# Reshaping a minibinder against a HEPN domain-containing protein

One phenylalanine stood out on our target, a bacterial HEPN domain-containing protein. Its ring projected from a helix, and a 64-residue minibinder gathered hydrophobic side chains around it. Every structure and binding effect here was computed, and none was measured.

Target sequence: MKNTDIFNYYGFGFDYALLKAVGLKGRLNSKGRELLGLFFEGVEELEIPVTSKVSEELWELFDTIPENDEVMAEDLVKKIEAEIAKIDPALDAELRLKEAFILTEKRFPLKSLTSEPKKLLGDNVFESLSDTSRKDFSFACIQVALNQPTASAFHLMRALEAEVKKLYFEFKKTNRMDKPMWGPMIRELRNKRSPKPSEKSLDSLDGIRVHFRNPTQHPDAFYSIDEAQDLLNQTITAINMIHREILSK

Starting binder: SREEELRALLEEFKEKFTALLNKDRLGAAWAAIEEYMSIIEDKGLDLEAFYEVTVDPVLKYRRQ

Backbone model:
Amino acid sequence: MKNTDIFNYYGFGFDYALLKAVGLKGRLNSKGRELLGLFFEGVEELEIPVTSKVSEELWELFDTIPENDEVMAEDLVKKIEAEIAKIDPALDAELRLKEAFILTEKRFPLKSLTSEPKKLLGDNVFESLSDTSRKDFSFACIQVALNQPTASAFHLMRALEAEVKKLYFEFKKTNRMDKPMWGPMIRELRNKRSPKPSEKSLDSLDGIRVHFRNPTQHPDAFYSIDEAQDLLNQTITAINMIHREILSK
Amino acid sequence: SREEELRALLEEFKEKFTALLNKDRLGAAWAAIEEYMSIIEDKGLDLEAFYEVTVDPVLKYRRQ
């Protein structure tokens, strides 16, 4: 899936309409090449392969235009205009068949969700995430943007569980569980001697486990987009909190 | 004269058109094309000269 600006389609329409209105008759070869160049750049940028294919003869004519400031030959202009006339209905048909999904507004900036998830976390927190947590958190953010709330909740809980495991291993250096699980990890951290995470932090992590992580793994669990955004907020807070506990150790 | 009138209209258009392009106001830029094209047509002035002054601003805008 390619991320692109809708404005680029609007700009392509403007450039194409101007090319047809201005025409190439009487233009210098260099200017004709630049005007046609905008069309070819737009076709590539918008990834419209049918139009690209129909434009192959136009490309061949373009390659014959000298790179100089002499006036374009009239017979060449007529051939180019004939090719544009063939391209026009193919372009119309191709664009009419394209589908787009438009991201709707969320409680978080769409740019942060889609491409800059680190901006949702505290300073240096994203960089401190394990590789798996970073990937899961990033996927969860994209899934909020794409209205995939249940998938987002699944990735959020995976990301946070990996960070709970990171917290556990930072504070528990000996007598570690063979297969550490969220609940038992919190219980062991709560019962250990100093140093250990604060009771506030442990209570918060256990609450997320009980109210969100455990239900999310159930086959019947479904989240609304509002619930997924609530969980994203809580996960952000919890990840930032784990980071602070580790730094202050 | 008609030549002086055309020249004044084209300079006025070019300044407005370029300013709108620089602000990414493509709808308004096209509206300016329509407005001045209509004025030039109504006055019987050189429409081909009008189209010519659109070229360089668009090319410059796209090369920014």

That ring was target Phe14, enclosed by binder Phe17 and Leu21 from helix 1 and Leu26, Ala29 and Trp30 from helix 2. Binder helix 3 covered neighboring leucines and paired with the charges around them. Each variant was made from the best design so far, the reference, and compared with it.

## Y51E+R62H+R63M

We began in binder helix 3. Tyr51 grazed target Ala21 and Val22, and Arg63 paired with target Glu41. Arg62 formed a salt bridge with target Asp15, hydrogen-bonded to the Gly11 backbone and rested against Leu38.

With these substitutions, predicted binding came out weaker than for the reference. His62 still reached target Asp15 and Leu38 but lost the salt bridge and backbone bond, while Met63 found no lasting partner. Removing the positive charges probably hurt, although no substitution was tested alone.

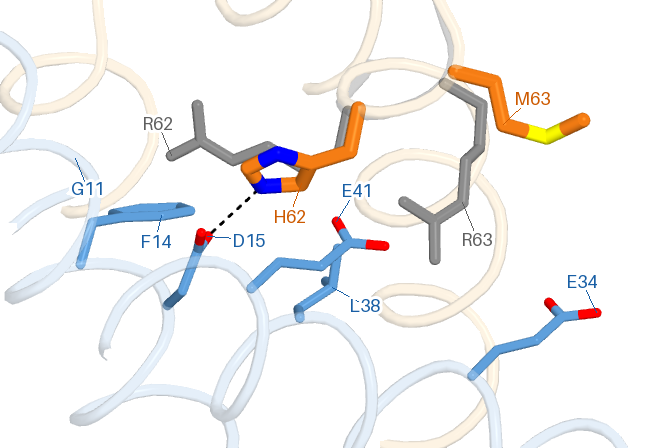
R62H and R63M near target Gly11, Asp15, Leu38 and Glu41, with old side chains gray, new ones orange and target residues blue. These views use one predicted model apiece and draw its polar contacts as dashes; the text counts only contacts that most of the models share.

## A29G+E48P+L59V

Binder Ala29 lay against target Phe14. In helix 3, Glu48 paired with target Arg27, and Leu59 touched target Glu34 and Leu38.

The computed call was far worse, and the binder could not be placed reliably. Glycine and proline both tend to destabilize helices, and valine has less reach than leucine, so any of them could have contributed.

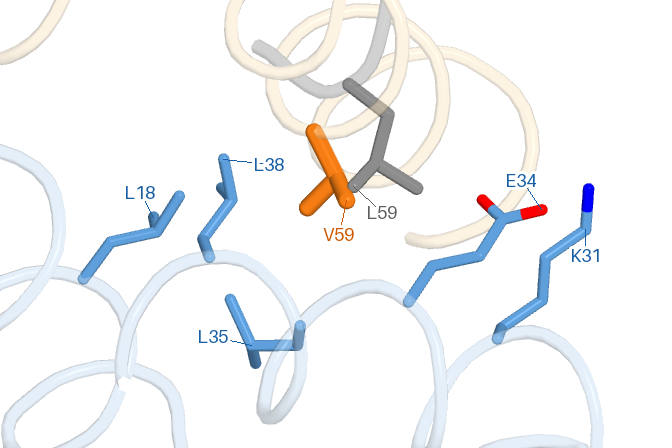
L59V near target Glu34, Leu35 and Leu38.

## A31S+E52D+K60A

Binder Ala31 in helix 2 and Lys60 in helix 3 had no consistent target contact. Glu52, also in helix 3, formed a salt bridge with target Arg27.

The predicted effect on binding was favorable, and this variant became the reference. Ser31 and Ala60 stayed off the target, and the shorter Asp52 only brushed target Arg27. The contacts did not explain the gain, which belonged to the set as a whole.

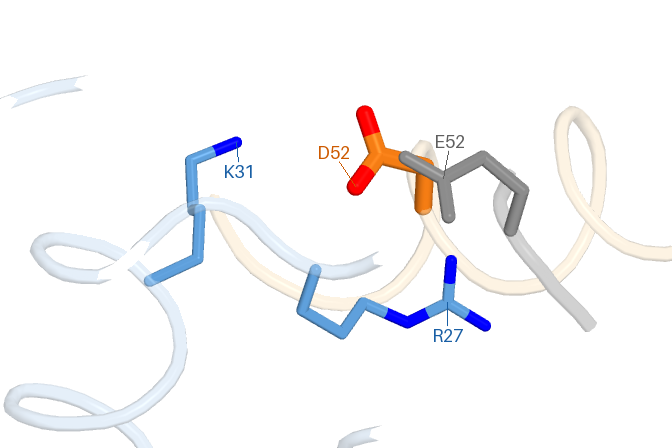
E52D beside target Arg27 and Lys31.

## V53I

Binder Val53 sat in helix 3 without a regular partner on the target.

In the model, the V53I variant looked like a worse binder than the reference. Ile53 had no partner either, so the contacts offered no explanation. Its extra bulk may have disturbed the binder's own packing.

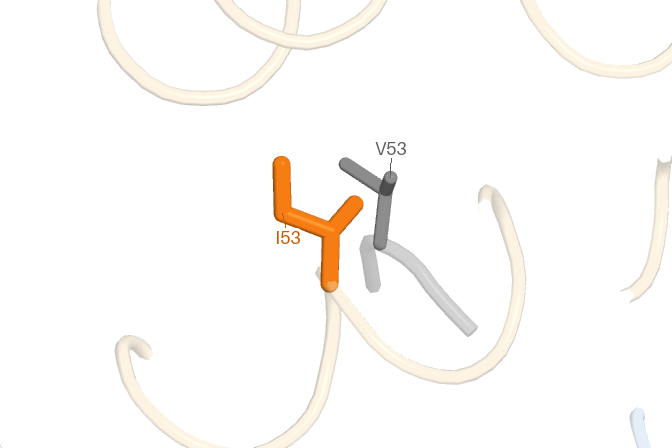
V53I, with no target residue close enough to be drawn.

## D52P

Next came binder Asp52, in light contact with target Arg27.

Due to D52P, the predicted interaction was severely undermined. Pro52 still skimmed target Arg27, which gained contacts with binder Val55 and the Tyr51 backbone but lost its salt bridge to binder Glu48. Proline lacks the amide hydrogen that helices rely on, so it probably distorted helix 3.

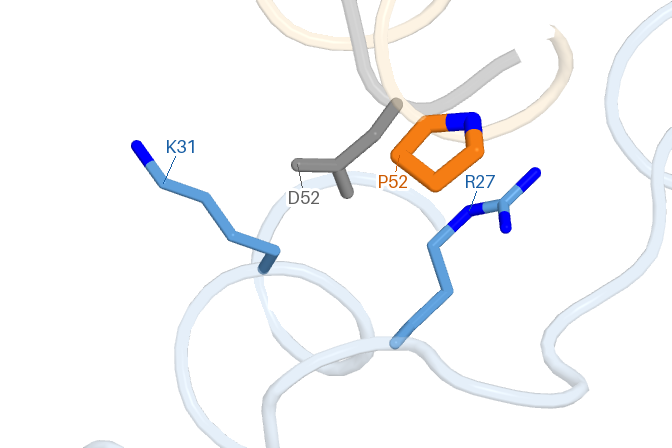
D52P beside target Arg27 and Lys31.

## G27Y+D56E+R62Y

The backbone of binder Gly27, in helix 2, hydrogen-bonded to target Tyr10. In helix 3, Asp56 paired with target Lys31 near the like-charged Glu34, while Arg62 held target Gly11, Asp15 and Leu38.

With these changes, modelled binding came out far weaker, and no dependable arrangement emerged. Tyrosine might have crowded the close approach at position 27, and at 62 it could not supply arginine's charge.

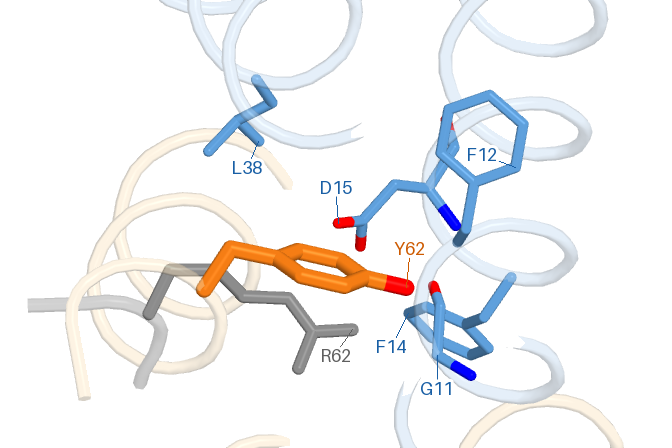
R62Y, laid onto the earlier design's pose, near target Gly11, Asp15 and Leu38.

## D24I+I33V+D52E

Binder Asp24, in the loop before helix 2, leaned on target Phe7. Ile33 in helix 2 just reached target Leu18, as Asp52 did target Arg27.

Here the predicted verdict was much worse, with the binder's placement uncertain. The starting design had accommodated Glu52, which cast suspicion on the other substitutions. Aspartate often caps the beginning of a helix, a role Ile24 could not have filled.

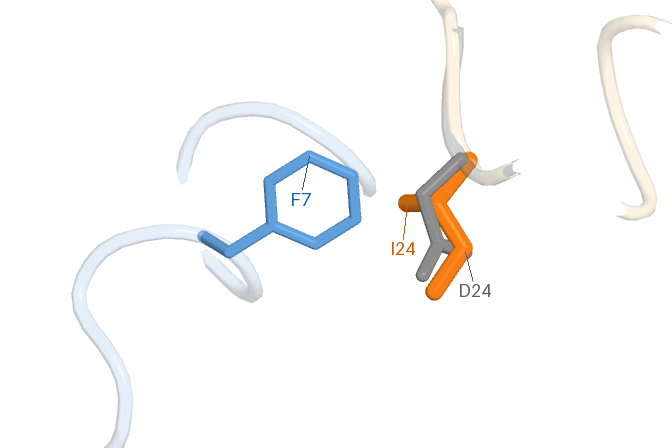
D24I, laid onto the earlier design's pose, beside target Phe7.

## V58H

Binder Val58, in helix 3, rested on target Leu18.

The computed effect was favorable, and V58H joined the reference. His58 kept the contact with target Leu18, reached Leu38 and hydrogen-bonded to Asp15. Binder Ile33 and Leu59 also settled against target Leu18 and Leu35, respectively, and binder Asp56 no longer sat close to target Glu34. Histidine probably suited this boundary because its ring could cover leucines while offering a nitrogen to the acid.

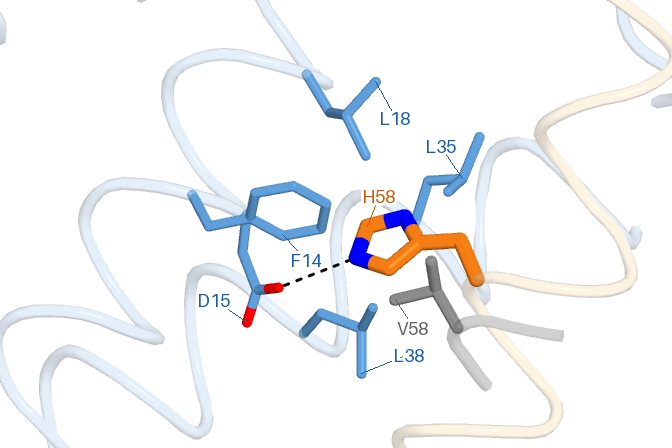
V58H among target Asp15, Leu18 and Leu38.

## L26Q+E48L+Y51H

Binder Leu26 nestled among target Phe7, Tyr10 and Phe14. Glu48 paired with target Arg27, and Tyr51 now lay against target Val22.

This variant looked like a far poorer binder in the prediction, which gave no trustworthy complex. A polar amide among aromatic rings and the loss of Glu48's charge were both plausible costs, but they could not be separated.

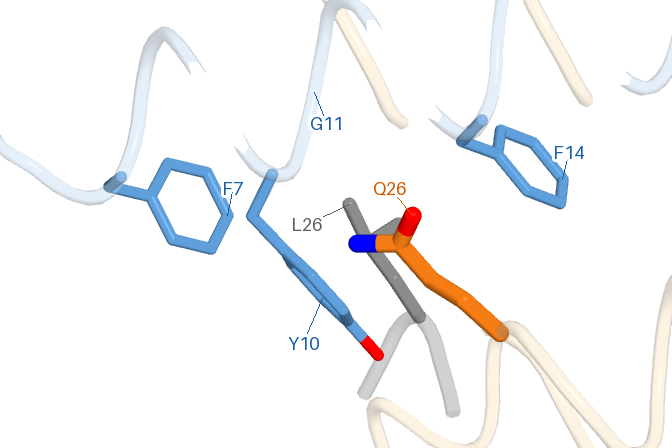
L26Q among target Phe7, Tyr10 and Phe14.

## L26M

Binder Leu26, in that same aromatic cluster, was then changed alone.

Due to L26M, the modelled interaction was greatly weakened. Met26 kept the aromatic contacts and reached target Gly11, and binder His58 gained target Phe14. However, binder Arg62 lost its hydrogen bond to the Gly11 backbone. That loss, and the cost of ordering a flexible side chain, may have outweighed the added packing.

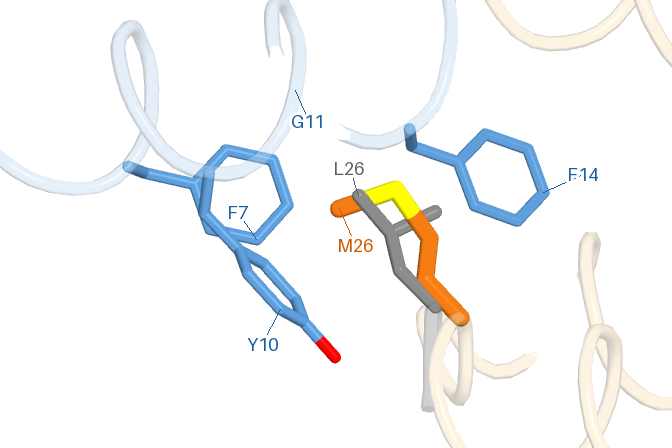
L26M near target Phe7, Tyr10, Gly11 and Phe14.

## L26I

Here binder Leu26, against the same target rings, gave way to its isomer.

With L26I, predicted binding came out far weaker than for the reference. Ile26 still touched those rings, but binder Asp24, Ala29 and Glu48 lost their respective contacts with target Phe7, Phe14 and Arg27. Branching closer to the backbone may have shifted how the binder sat.

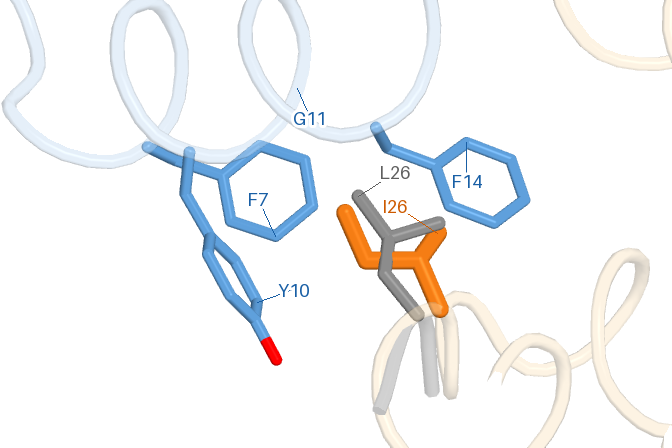
L26I among target Phe7, Tyr10 and Phe14.

## W30I

Binder Trp30, in helix 2, stretched across target Phe14, Ala17, Leu18 and Ala21.

The computed call on W30I was far worse. Ile30 retained only target Phe14. Binder His58 gained that ring too, but Ile33 slipped from target Leu18 and Arg62 from target Gly11. Isoleucine was apparently too small to replace the broad indole.

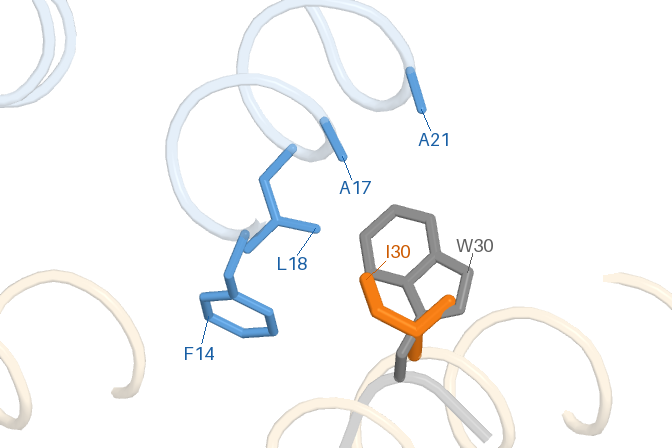
W30I facing target Phe14, Ala17, Leu18 and Ala21.

## D24E+V55I+R62W

Binder Asp24 touched target Phe7, and Val55 in helix 3 met target Lys31 and Leu35. Arg62 engaged target Gly11, Asp15 and Leu38.

The predicted effect was strongly unfavorable. Glu24 and Ile55 kept the same partners. Trp62 did too, hydrogen-bonding to target Asp15, but without the salt bridge or backbone bond. Binder Ile33 and Leu59 also lost packing on target Leu18 and Leu35. Removing arginine was a likely cost, though not an isolated one.

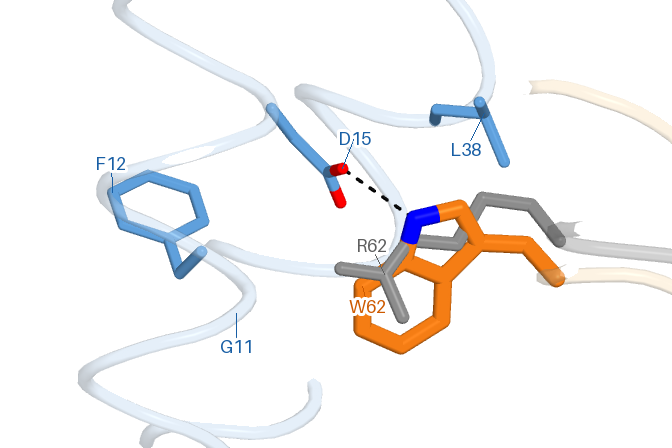
R62W near target Gly11, Asp15 and Leu38.

## Y51L+D52I+L59A

Along binder helix 3, Tyr51 touched target Val22, and Leu59 covered target Glu34, Leu35 and Leu38. In this reference, Asp52 formed a salt bridge with target Arg27.

The variant looked like a much worse binder by computation, and its position was unresolved. Lost charge and reduced hydrophobic coverage could both have loosened the helix's hold.

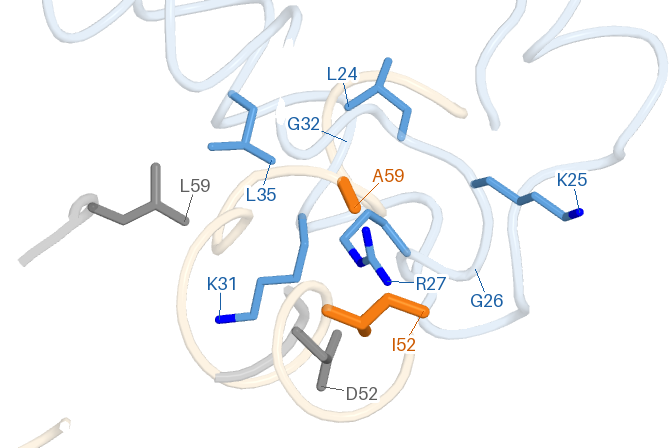
L59A and D52I, laid onto the earlier design's pose, with target Arg27, Lys31 and Leu35.

## L26F

This substitution put a ring in place of binder Leu26, amid target Phe7, Tyr10 and Phe14.

L26F left the predicted strength of the interaction essentially undisturbed, and the reference stayed. Phe26 kept those partners and added target Gly11. Binder Ile33 and Arg62 lost some packing, but Arg62 retained the backbone bond it had lost with methionine. Aromatic contact may have offset the losses.

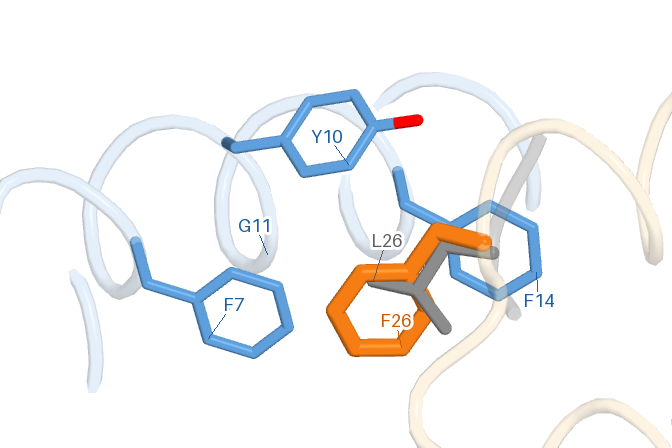
L26F near target Phe7, Tyr10, Gly11 and Phe14.

## A31S+E52D+V58H+K60A

The best design carried these substitutions and was predicted to bind far better than the start, with a confidently modelled interface.

Final binder: SREEELRALLEEFKEKFTALLNKDRLGAAWSAIEEYMSIIEDKGLDLEAFYDVTVDPHLAYRRQ

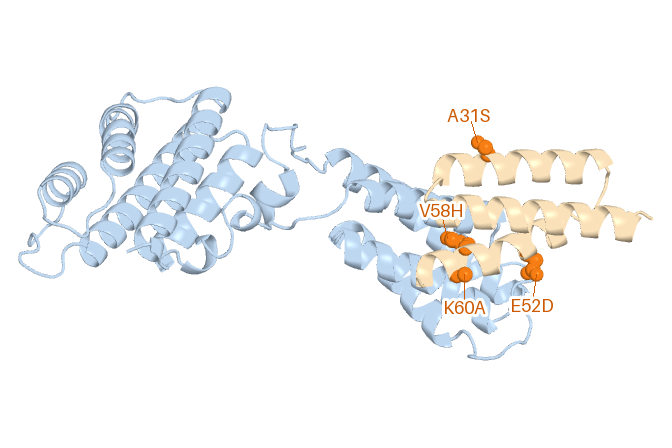
The whole final complex, with the target pale blue, the binder pale orange and side chains that differ from the start as orange spheres.

So what did this target want? The predictions favored a hydrophobic enclosure for target Phe14, built from binder Phe17, Leu21, Leu26, Ala29 and a broad Trp30. Position 26 was selective, accepting leucine or phenylalanine but faring badly with methionine or isoleucine.

In helix 3, they favored histidine at 58, where target Asp15 bordered the leucines. The best design also kept Arg62 on target Asp15 and Gly11, aliphatic Val55 and Leu59 over target Leu35, and acids at 48, 52 and 56 facing target Arg27 and Lys31, although support for these came mostly from combined substitutions.

The predictions argued against proline at 52, shrinking Trp30, enlarging Val53 and, less directly, replacing Arg62. They favored added contact where the surrounding hydrogen bonds and packing survived.